The binder covered a largely helical surface of 5-carboxymethyl-2-hydroxymuconate isomerase from Pseudomonadota. Alanines, serines, a valine and a phenylalanine made up much of this patch, with glutamates and glutamines distributed among its helices and adjoining loops.

Target sequence: MPHLVIEATANLRLETSPGELLEQANAALFASGQFGEADIKSRFVTLEAYRQGTAAVERAYLHACLSILDGRDAATRQALGESLCEVLAGAVAGGGEEGVQVSVEVREMERASYAKRVVARQR

The starting design was a 67-residue minibinder with two helices: NPQGSSPALLRTFARFMELYRRALATRKRVRAAERAGKAGSKQGKKDARKERSLWRQIRELLEAAAQ

The two are predicted to dock like this:
Amino acid sequence: MPHLVIEATANLRLETSPGELLEQANAALFASGQFGEADIKSRFVTLEAYRQGTAAVERAYLHACLSILDGRDAATRQALGESLCEVLAGAVAGGGEEGVQVSVEVREMERASYAKRVVARQR
Amino acid sequence: NPQGSSPALLRTFARFMELYRRALATRKRVRAAERAGKAGSKQGKKDARKERSLWRQIRELLEAAAQ
Repeated sequence: MPHLVIEATANLRLETSPGELLEQANAALFASGQFGEADIKSRFVTLEAYRQGTAAVERAYLHACLSILDGRDAATRQALGESLCEVLAGAVAGGGEEGVQVSVEVREMERASYAKRVVARQR
Repeated sequence: NPQGSSPALLRTFARFMELYRRALATRKRVRAAERAGKAGSKQGKKDARKERSLWRQIRELLEAAAQ
């Protein structure tokens, strides 16, 4: 951990490639001092089926979920969410008249519910 | 074992965010110049060099922080 999933509607325009965005999101998480560099895992998911609201208006959005182990206080989770949201929003190329909504949720995983192993190349 | 960030880590995080904001603002100017056919102008070239320098500074910051 941490685990980051970025979901973006297929019509979203970015100033970066998805790969570059993942690189910068990981950089922000590492720079936070909260995580080991090699432990930060992120992915980008393009949403082919999506809907925002009920109006007949073309819209785009980006939502990210950051999953971290419990034990960090609310101020730390808020700072992580706000910083990541700024990084992601900064990469959006623009969103027409309504703009693009960018959101981040920071979720805690219970330590008893999380398992991780490193598989070595040699024995 | 997560805990509150040390003063050194807080400075690193603040510096990263500052550099990132500047790099993206510069990139937006570079892209606007390209759309206007002004990438080859004196200002367009200056902005392109500034953008590359900012991304380099971000890389160097992260490399130093990884030690």

All effects on binding described here were computed by structure prediction, as were the structures themselves, and none was measured. Each design was made from the best one so far, called the template, and compared with it. Substitutions always refer to the binder.

## Design 1: positions 16 and 66

With the starting template as the baseline, p.Phe16Val + p.Ala66Trp lowered predicted affinity. In the template, Phe16 of the first helix lay across target Ala27, Ala28 and Ala31, while Ala66 of the second helix touched target Phe30. The variant could not be placed reliably on the target, and neither substitution could be blamed individually. Both were discarded.

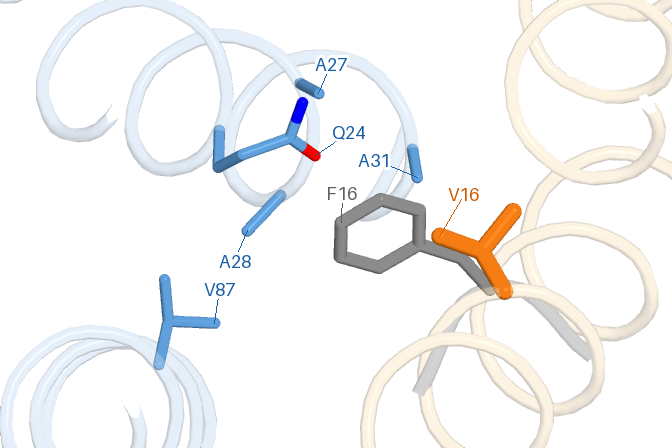
The p.Phe16Val site near target Ala27, Ala28 and Ala31, with the variant overlaid on the template pose (old side chain gray, new side chain orange, target residues blue). The close-ups each come from a single predicted structure, whose polar contacts are dashed; the text counts only contacts that most of the models share.

## Design 2: position 5

In the prediction, p.Ser5Asn seemed to enhance affinity. Ser5, in the binder's opening loop, had formed a hydrogen bond to the backbone of target Ser32. Asn5 bonded instead to target Gln34 and Thr76, plausibly because its amide reached farther and could both donate and accept hydrogen bonds. Although binder Lys28 lost its contact with target Glu15, this design became the template.

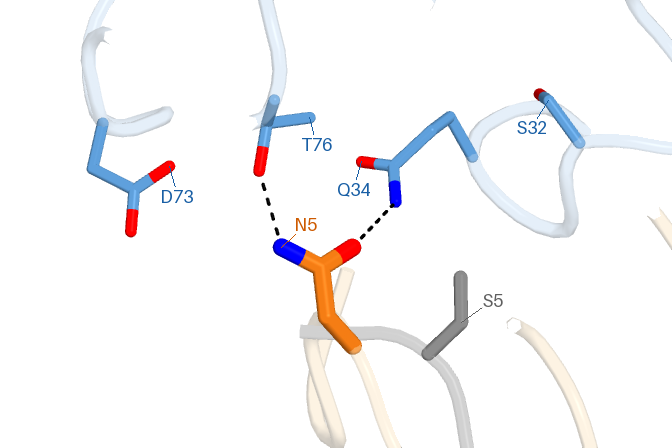
The p.Ser5Asn site with target Ser32, Gln34 and Thr76.

## Design 3: position 16

When p.Phe16Trp was introduced, the modelled complex was far weaker. No dependable binding arrangement emerged, so the new contacts were unknown. The larger indole may have been unable to settle where the phenyl ring had rested on the target's alanines. The template kept Phe16.

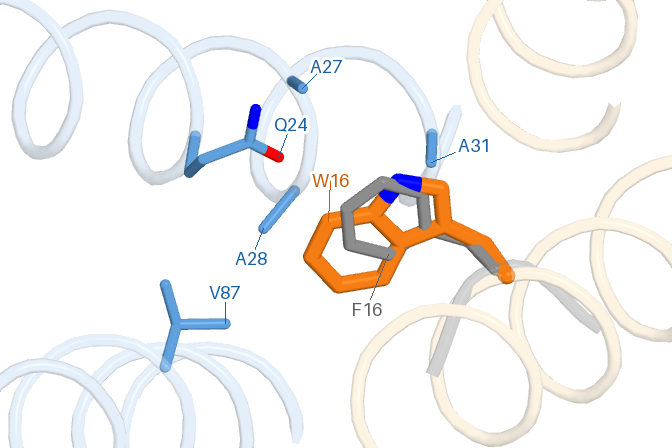
The p.Phe16Trp variant overlaid on the template pose, beside target Ala27, Ala28 and Ala31.

## Design 4: position 4

As for the p.Gly4Leu variant, it was predicted to bind about as well as the template. Both glycine and leucine only grazed target Gln34 from the opening loop, so the added hydrophobic bulk found little use. Binder Asn5 lost its hydrogen bonds to target Gln34 and Thr76 without evident cost, a caution against attributing its advantage to those bonds alone. Gly4 was retained.

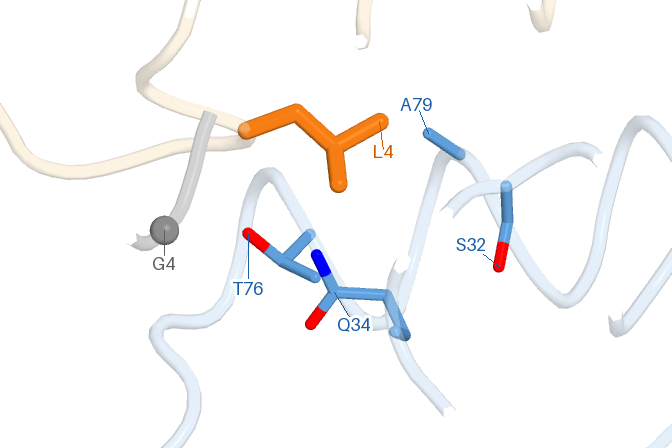
The p.Gly4Leu site near target Gln34 and Thr76, with the template binder overlaid on the new pose.

## Design 5: positions 27 and 28

Carrying p.Arg27Tyr + p.Lys28Tyr, the binder was expected to be far weaker than the template. In the first helix, Arg27 had formed a salt bridge with target Glu20, whereas Lys28 had no consistent partner in this template. The variant's position on the target was uncertain. Replacing two positive charges with bulky neutral rings near acidic target residues was a plausible cause, and the pair was dropped.

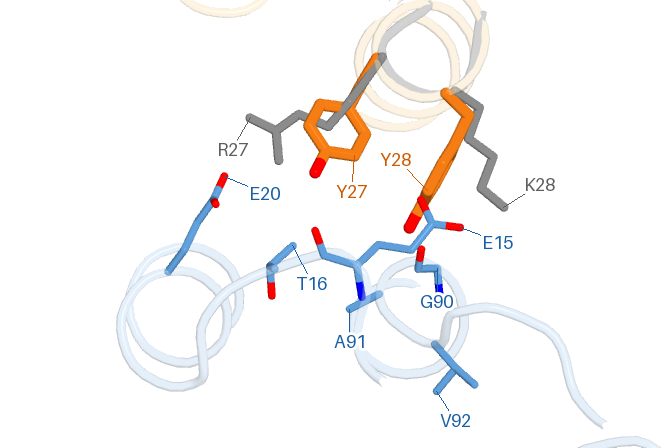
The p.Arg27Tyr + p.Lys28Tyr variant overlaid on the template pose, near target Glu15, Glu20 and Gly90.

## Design 6: positions 24 and 66

Relative to the template, p.Leu24Ile + p.Ala66Met raised predicted affinity. Ile24, in the first helix, rested against target Gly90 as leucine had. Met66 preserved alanine's contact with target Phe30 and also reached target Glu37, as a long, flexible side chain can. Binder Lys28 regained target Glu15 and formed a hydrogen bond to the backbone of target Gly90. The credit could not be divided between the substitutions, and both entered the template.

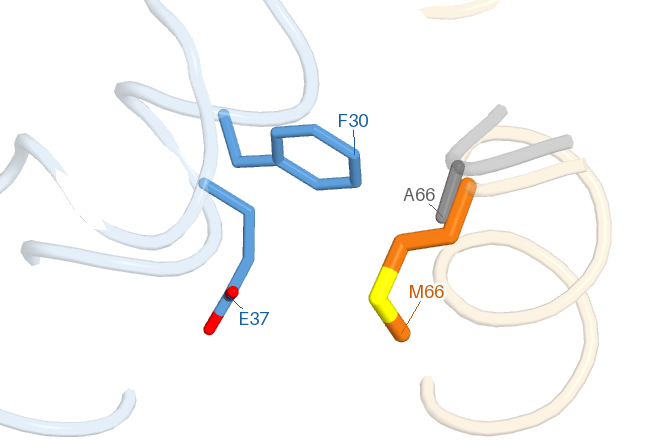
The p.Ala66Met site with target Phe30 and Glu37.

## Design 7: positions 1 and 62

The pair p.Asn1His + p.Leu62Ala seemed to diminish computed affinity sharply. Binder Asn1 had made no lasting contact, but Leu62, in the second helix, had leaned against target Ala27 and Phe30. The variant yielded no trustworthy complex. Loss of leucine's hydrophobic packing was the likelier explanation, although it was not tested alone. Neither substitution was kept.

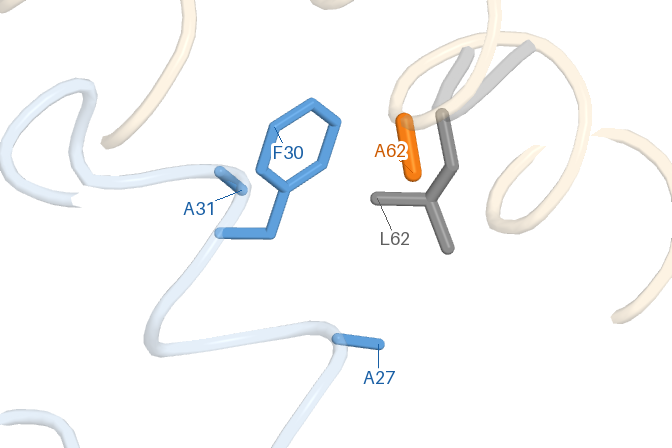
The p.Leu62Ala site with target Ala27, Phe30 and Ala31.

## Design 8: position 21

When p.Arg21Ala was introduced, the predicted complex was about as tight as before. Arg21, in the first helix, had lain against target Glu86 and formed a salt bridge with it, whereas alanine scarcely reached it. New interactions elsewhere, including a salt bridge from binder Arg31 to target Glu15, may have compensated. The template was unchanged.

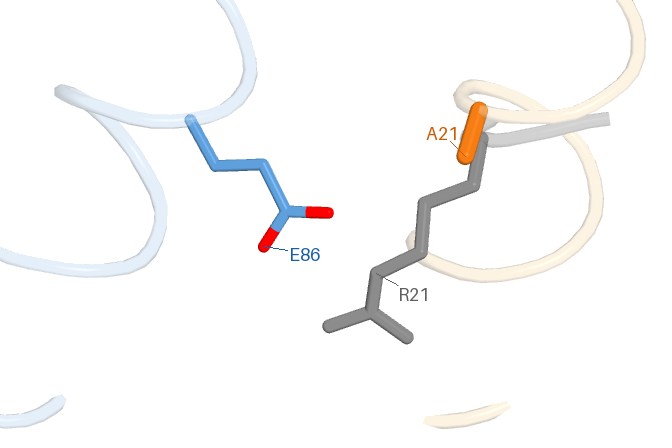
The p.Arg21Ala site with target Glu86.

## Design 9: position 16

For the variant with p.Phe16Val alone, the prediction was much poorer binding. Phenylalanine had spanned target Ala27, Ala28 and Ala31, but valine reached only the last of these. The binder shifted, and its Leu9 and Phe13 lost contact with target Gly33 and Ser32, respectively. Valine was probably too short to cover this patch, which may also have contributed to the result of design 1. Phe16 stayed.

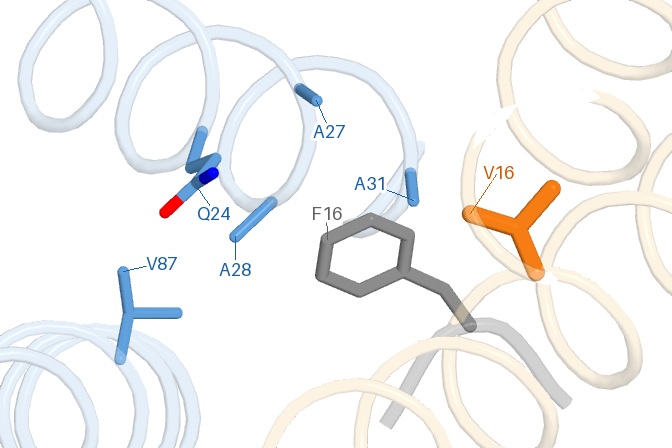
The p.Phe16Val site with target Ala27, Ala28 and Ala31.

## Design 10: positions 34 and 41

Carrying p.Glu34Arg + p.Ser41Thr, the binder was expected to be about as strong as the template. Neither position 34 in the first helix nor position 41 in the connecting loop engaged the target consistently, before or after substitution. Binder Arg31 gained a salt bridge to target Glu15 without apparent benefit, and the pair was set aside.

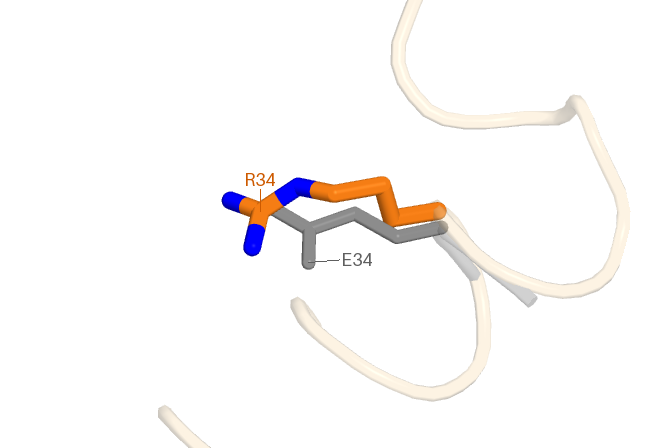
The p.Glu34Arg site, with no target residue near enough to be drawn.

## Design 11: positions 28 and 65

Against the template baseline, p.Lys28Ile + p.Ala65Tyr greatly lowered predicted affinity. Ile28 still touched target Glu15 but lacked lysine's charge and its hydrogen bond to the backbone of target Gly90. In the second helix, Tyr65 contacted target Phe30 as alanine had. Either the lost charge or the added bulk could have been responsible, and both substitutions were rejected.

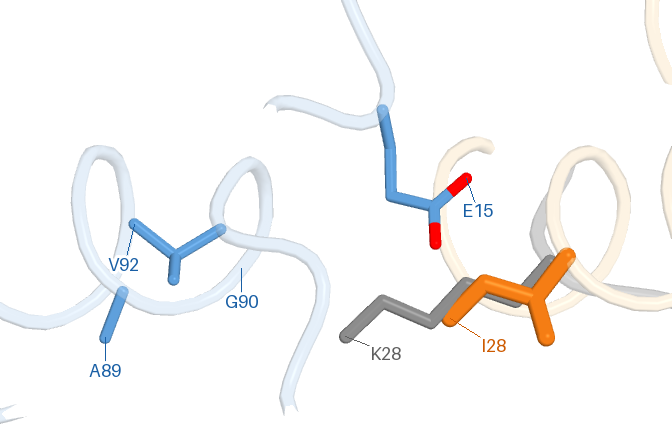
The p.Lys28Ile site with target Glu15 and Gly90.

## Design 12: positions 16 and 20

The pair p.Phe16Ile + p.Tyr20Phe seemed to leave modelled affinity intact. Of the target's alanines, Ile16 touched only Ala31. Binder Tyr20, a helical turn away, had contacted target Gln24 and Val87 and hydrogen-bonded to the latter's backbone. Lacking the hydroxyl, Phe20 lay against target Gln24 and Ala27. The binder shifted, and its Phe13 gained contacts with target Phe30 and Gly33. This repacking may have offset the smaller side chain at position 16, but the pair was not adopted.

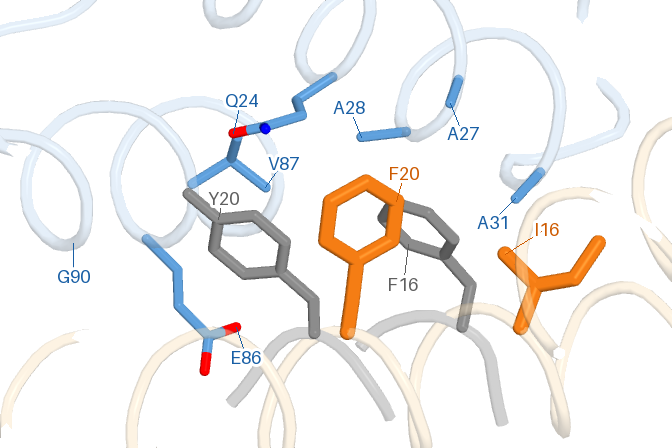
The p.Phe16Ile + p.Tyr20Phe sites with target Gln24, Ala27, Ala31 and Val87.

## Design 13: position 28

When p.Lys28Glu was introduced, the computed complex was weaker. Lysine had engaged target Glu15 and the backbone of target Gly90, whereas glutamate found no stable partner. Binder Trp55 also lost contact with target Gln24. Repulsion between the new carboxylate and target Glu15 was a reasonable inference, and Lys28 remained.

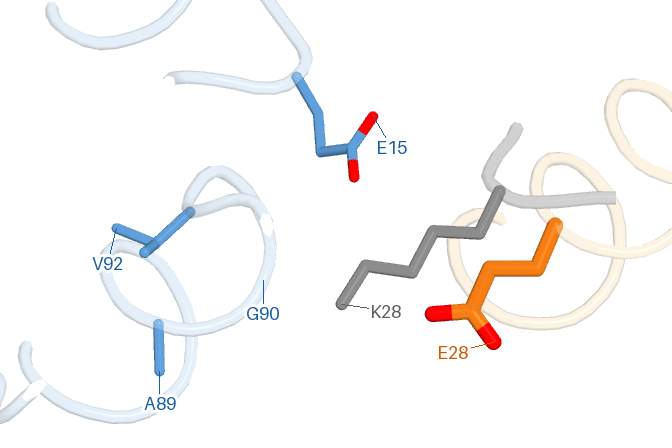
The p.Lys28Glu site with target Glu15, Gly90 and Val92.

## Design 14: position 28

As for the p.Lys28Arg variant, its predicted binding was about the same. Arginine exchanged lysine's contacts with target Glu15 and Gly90 for a hydrogen bond to the backbone of target Val92. Together with the other variants here, this suggested that positive charge mattered more than any particular contact. The template retained lysine.

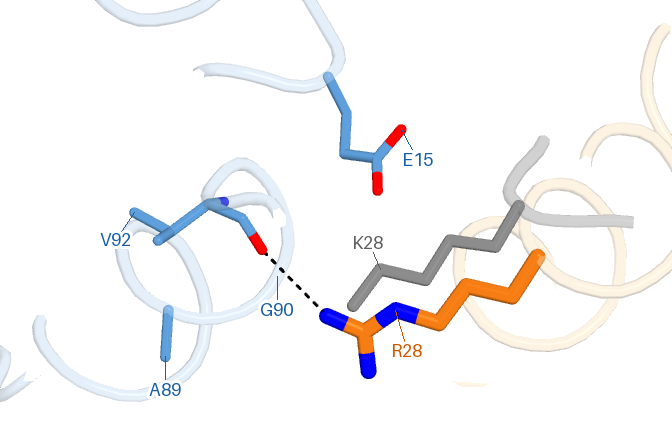
The p.Lys28Arg site with target Glu15, Gly90 and Val92.

## Design 15: position 20

Carrying p.Tyr20His, the binder was predicted to be stronger than the template. Histidine maintained the packing against target Gln24 and Val87, while trading tyrosine's hydrogen bond to the Val87 backbone for one to Gln24. Its compact, polar ring may have suited the neighbouring amide better. Binder Arg27 also gained a hydrogen bond to target Thr16, although binder Lys28 lost its bond to target Gly90. This design became the template.

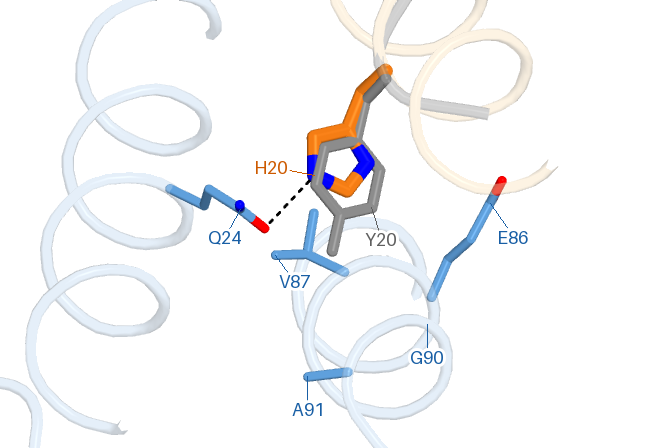
The p.Tyr20His site with target Gln24 and Val87.

## Design 16: position 13

With the new template as the baseline, p.Phe13Ile lowered predicted affinity. From the first helix, Phe13 had bridged target Ala31 and Ser32 on one side and target Ala79 and Ser83 on the other. Isoleucine kept only the first pair. A new hydrogen bond between its backbone and that of target Ala31 apparently did not make up for the shorter reach, so Phe13 was retained.

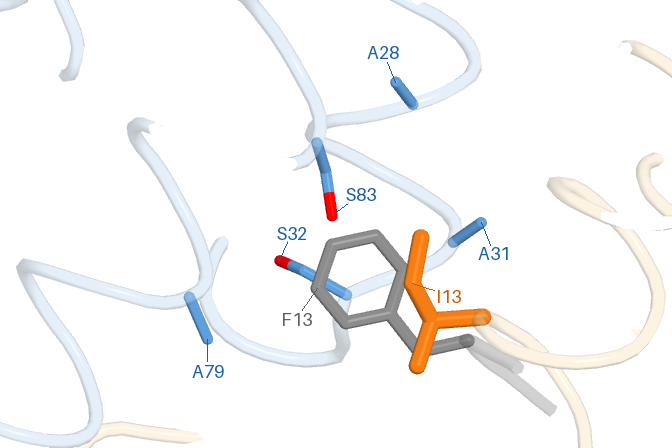
The p.Phe13Ile site with target Ala31, Ser32, Ala79 and Ser83.

## Design 17: position 4

The substitution p.Gly4Asn seemed to leave computed affinity essentially unchanged. Gly4 had no persistent contact in this template, whereas the backbone of Asn4 hydrogen-bonded to target Gln34. Binder Gln3 also engaged target Arg72 and Asp73. Polar contacts from a flexible loop compete with water, which may explain why these added so little. The template kept glycine.

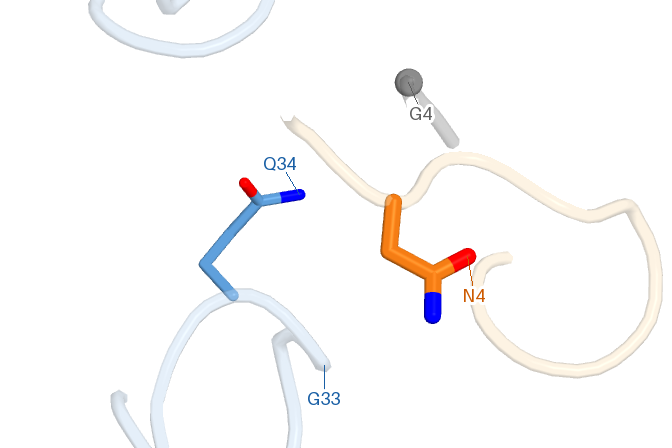
The p.Gly4Asn site with target Gly33 and Gln34.

## Design 18: position 27

When p.Arg27Met was introduced, the predicted complex was far weaker. Arg27 had supplied a salt bridge to target Glu20 and a hydrogen bond to target Thr16, and the variant could not be positioned with confidence. Methionine is long but uncharged, so the result pointed to arginine's charged tip as the important feature, consistent with design 5. Arg27 stayed.

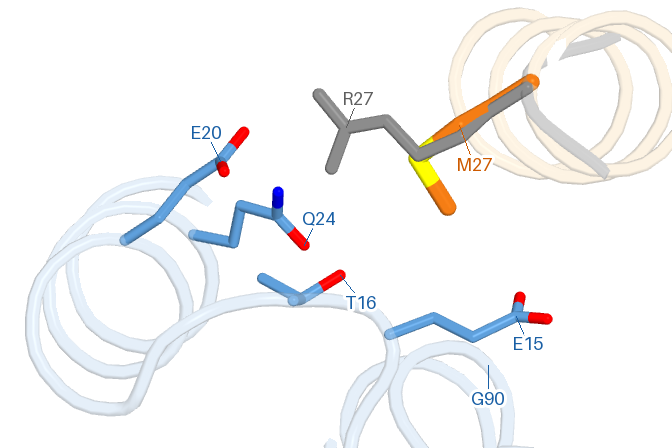
The p.Arg27Met variant overlaid on the template pose, near target Thr16 and Glu20.

## Design 19: position 13

For the p.Phe13Met variant, the prediction was poorer binding. Like isoleucine, methionine touched target Ala31 and Ser32 but gave up target Ala79 and Ser83. Hydrophobic character alone thus appeared insufficient, and the breadth of the ring was probably what joined the two sides. The substitution was discarded.

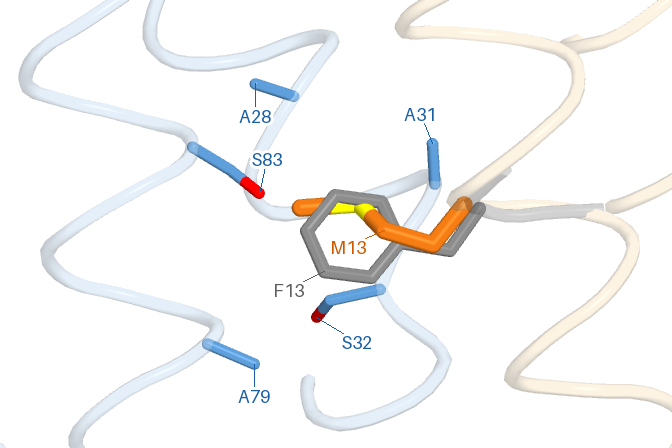
The p.Phe13Met site with target Ala31, Ser32, Ala79 and Ser83.

## The resulting interface

The best overall was design 15, which carried p.Ser5Asn + p.Tyr20His + p.Leu24Ile + p.Ala66Met. Its interface was modelled with confidence, and it was predicted to bind far better than the starting design.

Final sequence: NPQGNSPALLRTFARFMELHRRAIATRKRVRAAERAGKAGSKQGKKDARKERSLWRQIRELLEAAMQ

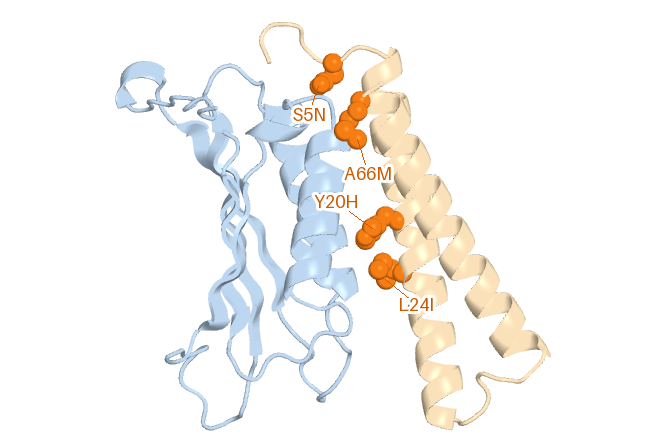
The whole final complex, with the target pale blue, the binder pale orange and the side chains that differ from the start as orange spheres.

The predictions favored a hydrophobic centre on the binder's first helix, with Phe13 bridging two target helices, Phe16 covering the target's alanines and the unvaried Met17 lying against target Ser83, Glu86 and Val87. Around this centre, they favored polar side chains that could form hydrogen bonds, namely histidine at binder position 20 and asparagine at position 5. Near target Glu15 and Glu20 they preferred positive charge, supplied by arginine at binder position 27 and lysine or arginine at 28. Binder Ile24 and Met66 were supported as a pair, and Leu62 probably provided important packing from the second helix.

The predictions argued against isoleucine or methionine at binder position 13, valine or tryptophan at 16, loss of charge at 27 and an acidic residue at 28. Isoleucine at 16 was tolerated alongside binder Phe20 but was not tested alone. The salt bridge from binder Arg21 appeared dispensable, and the substitutions tried at binder positions 4, 34 and 41 offered no predicted gain.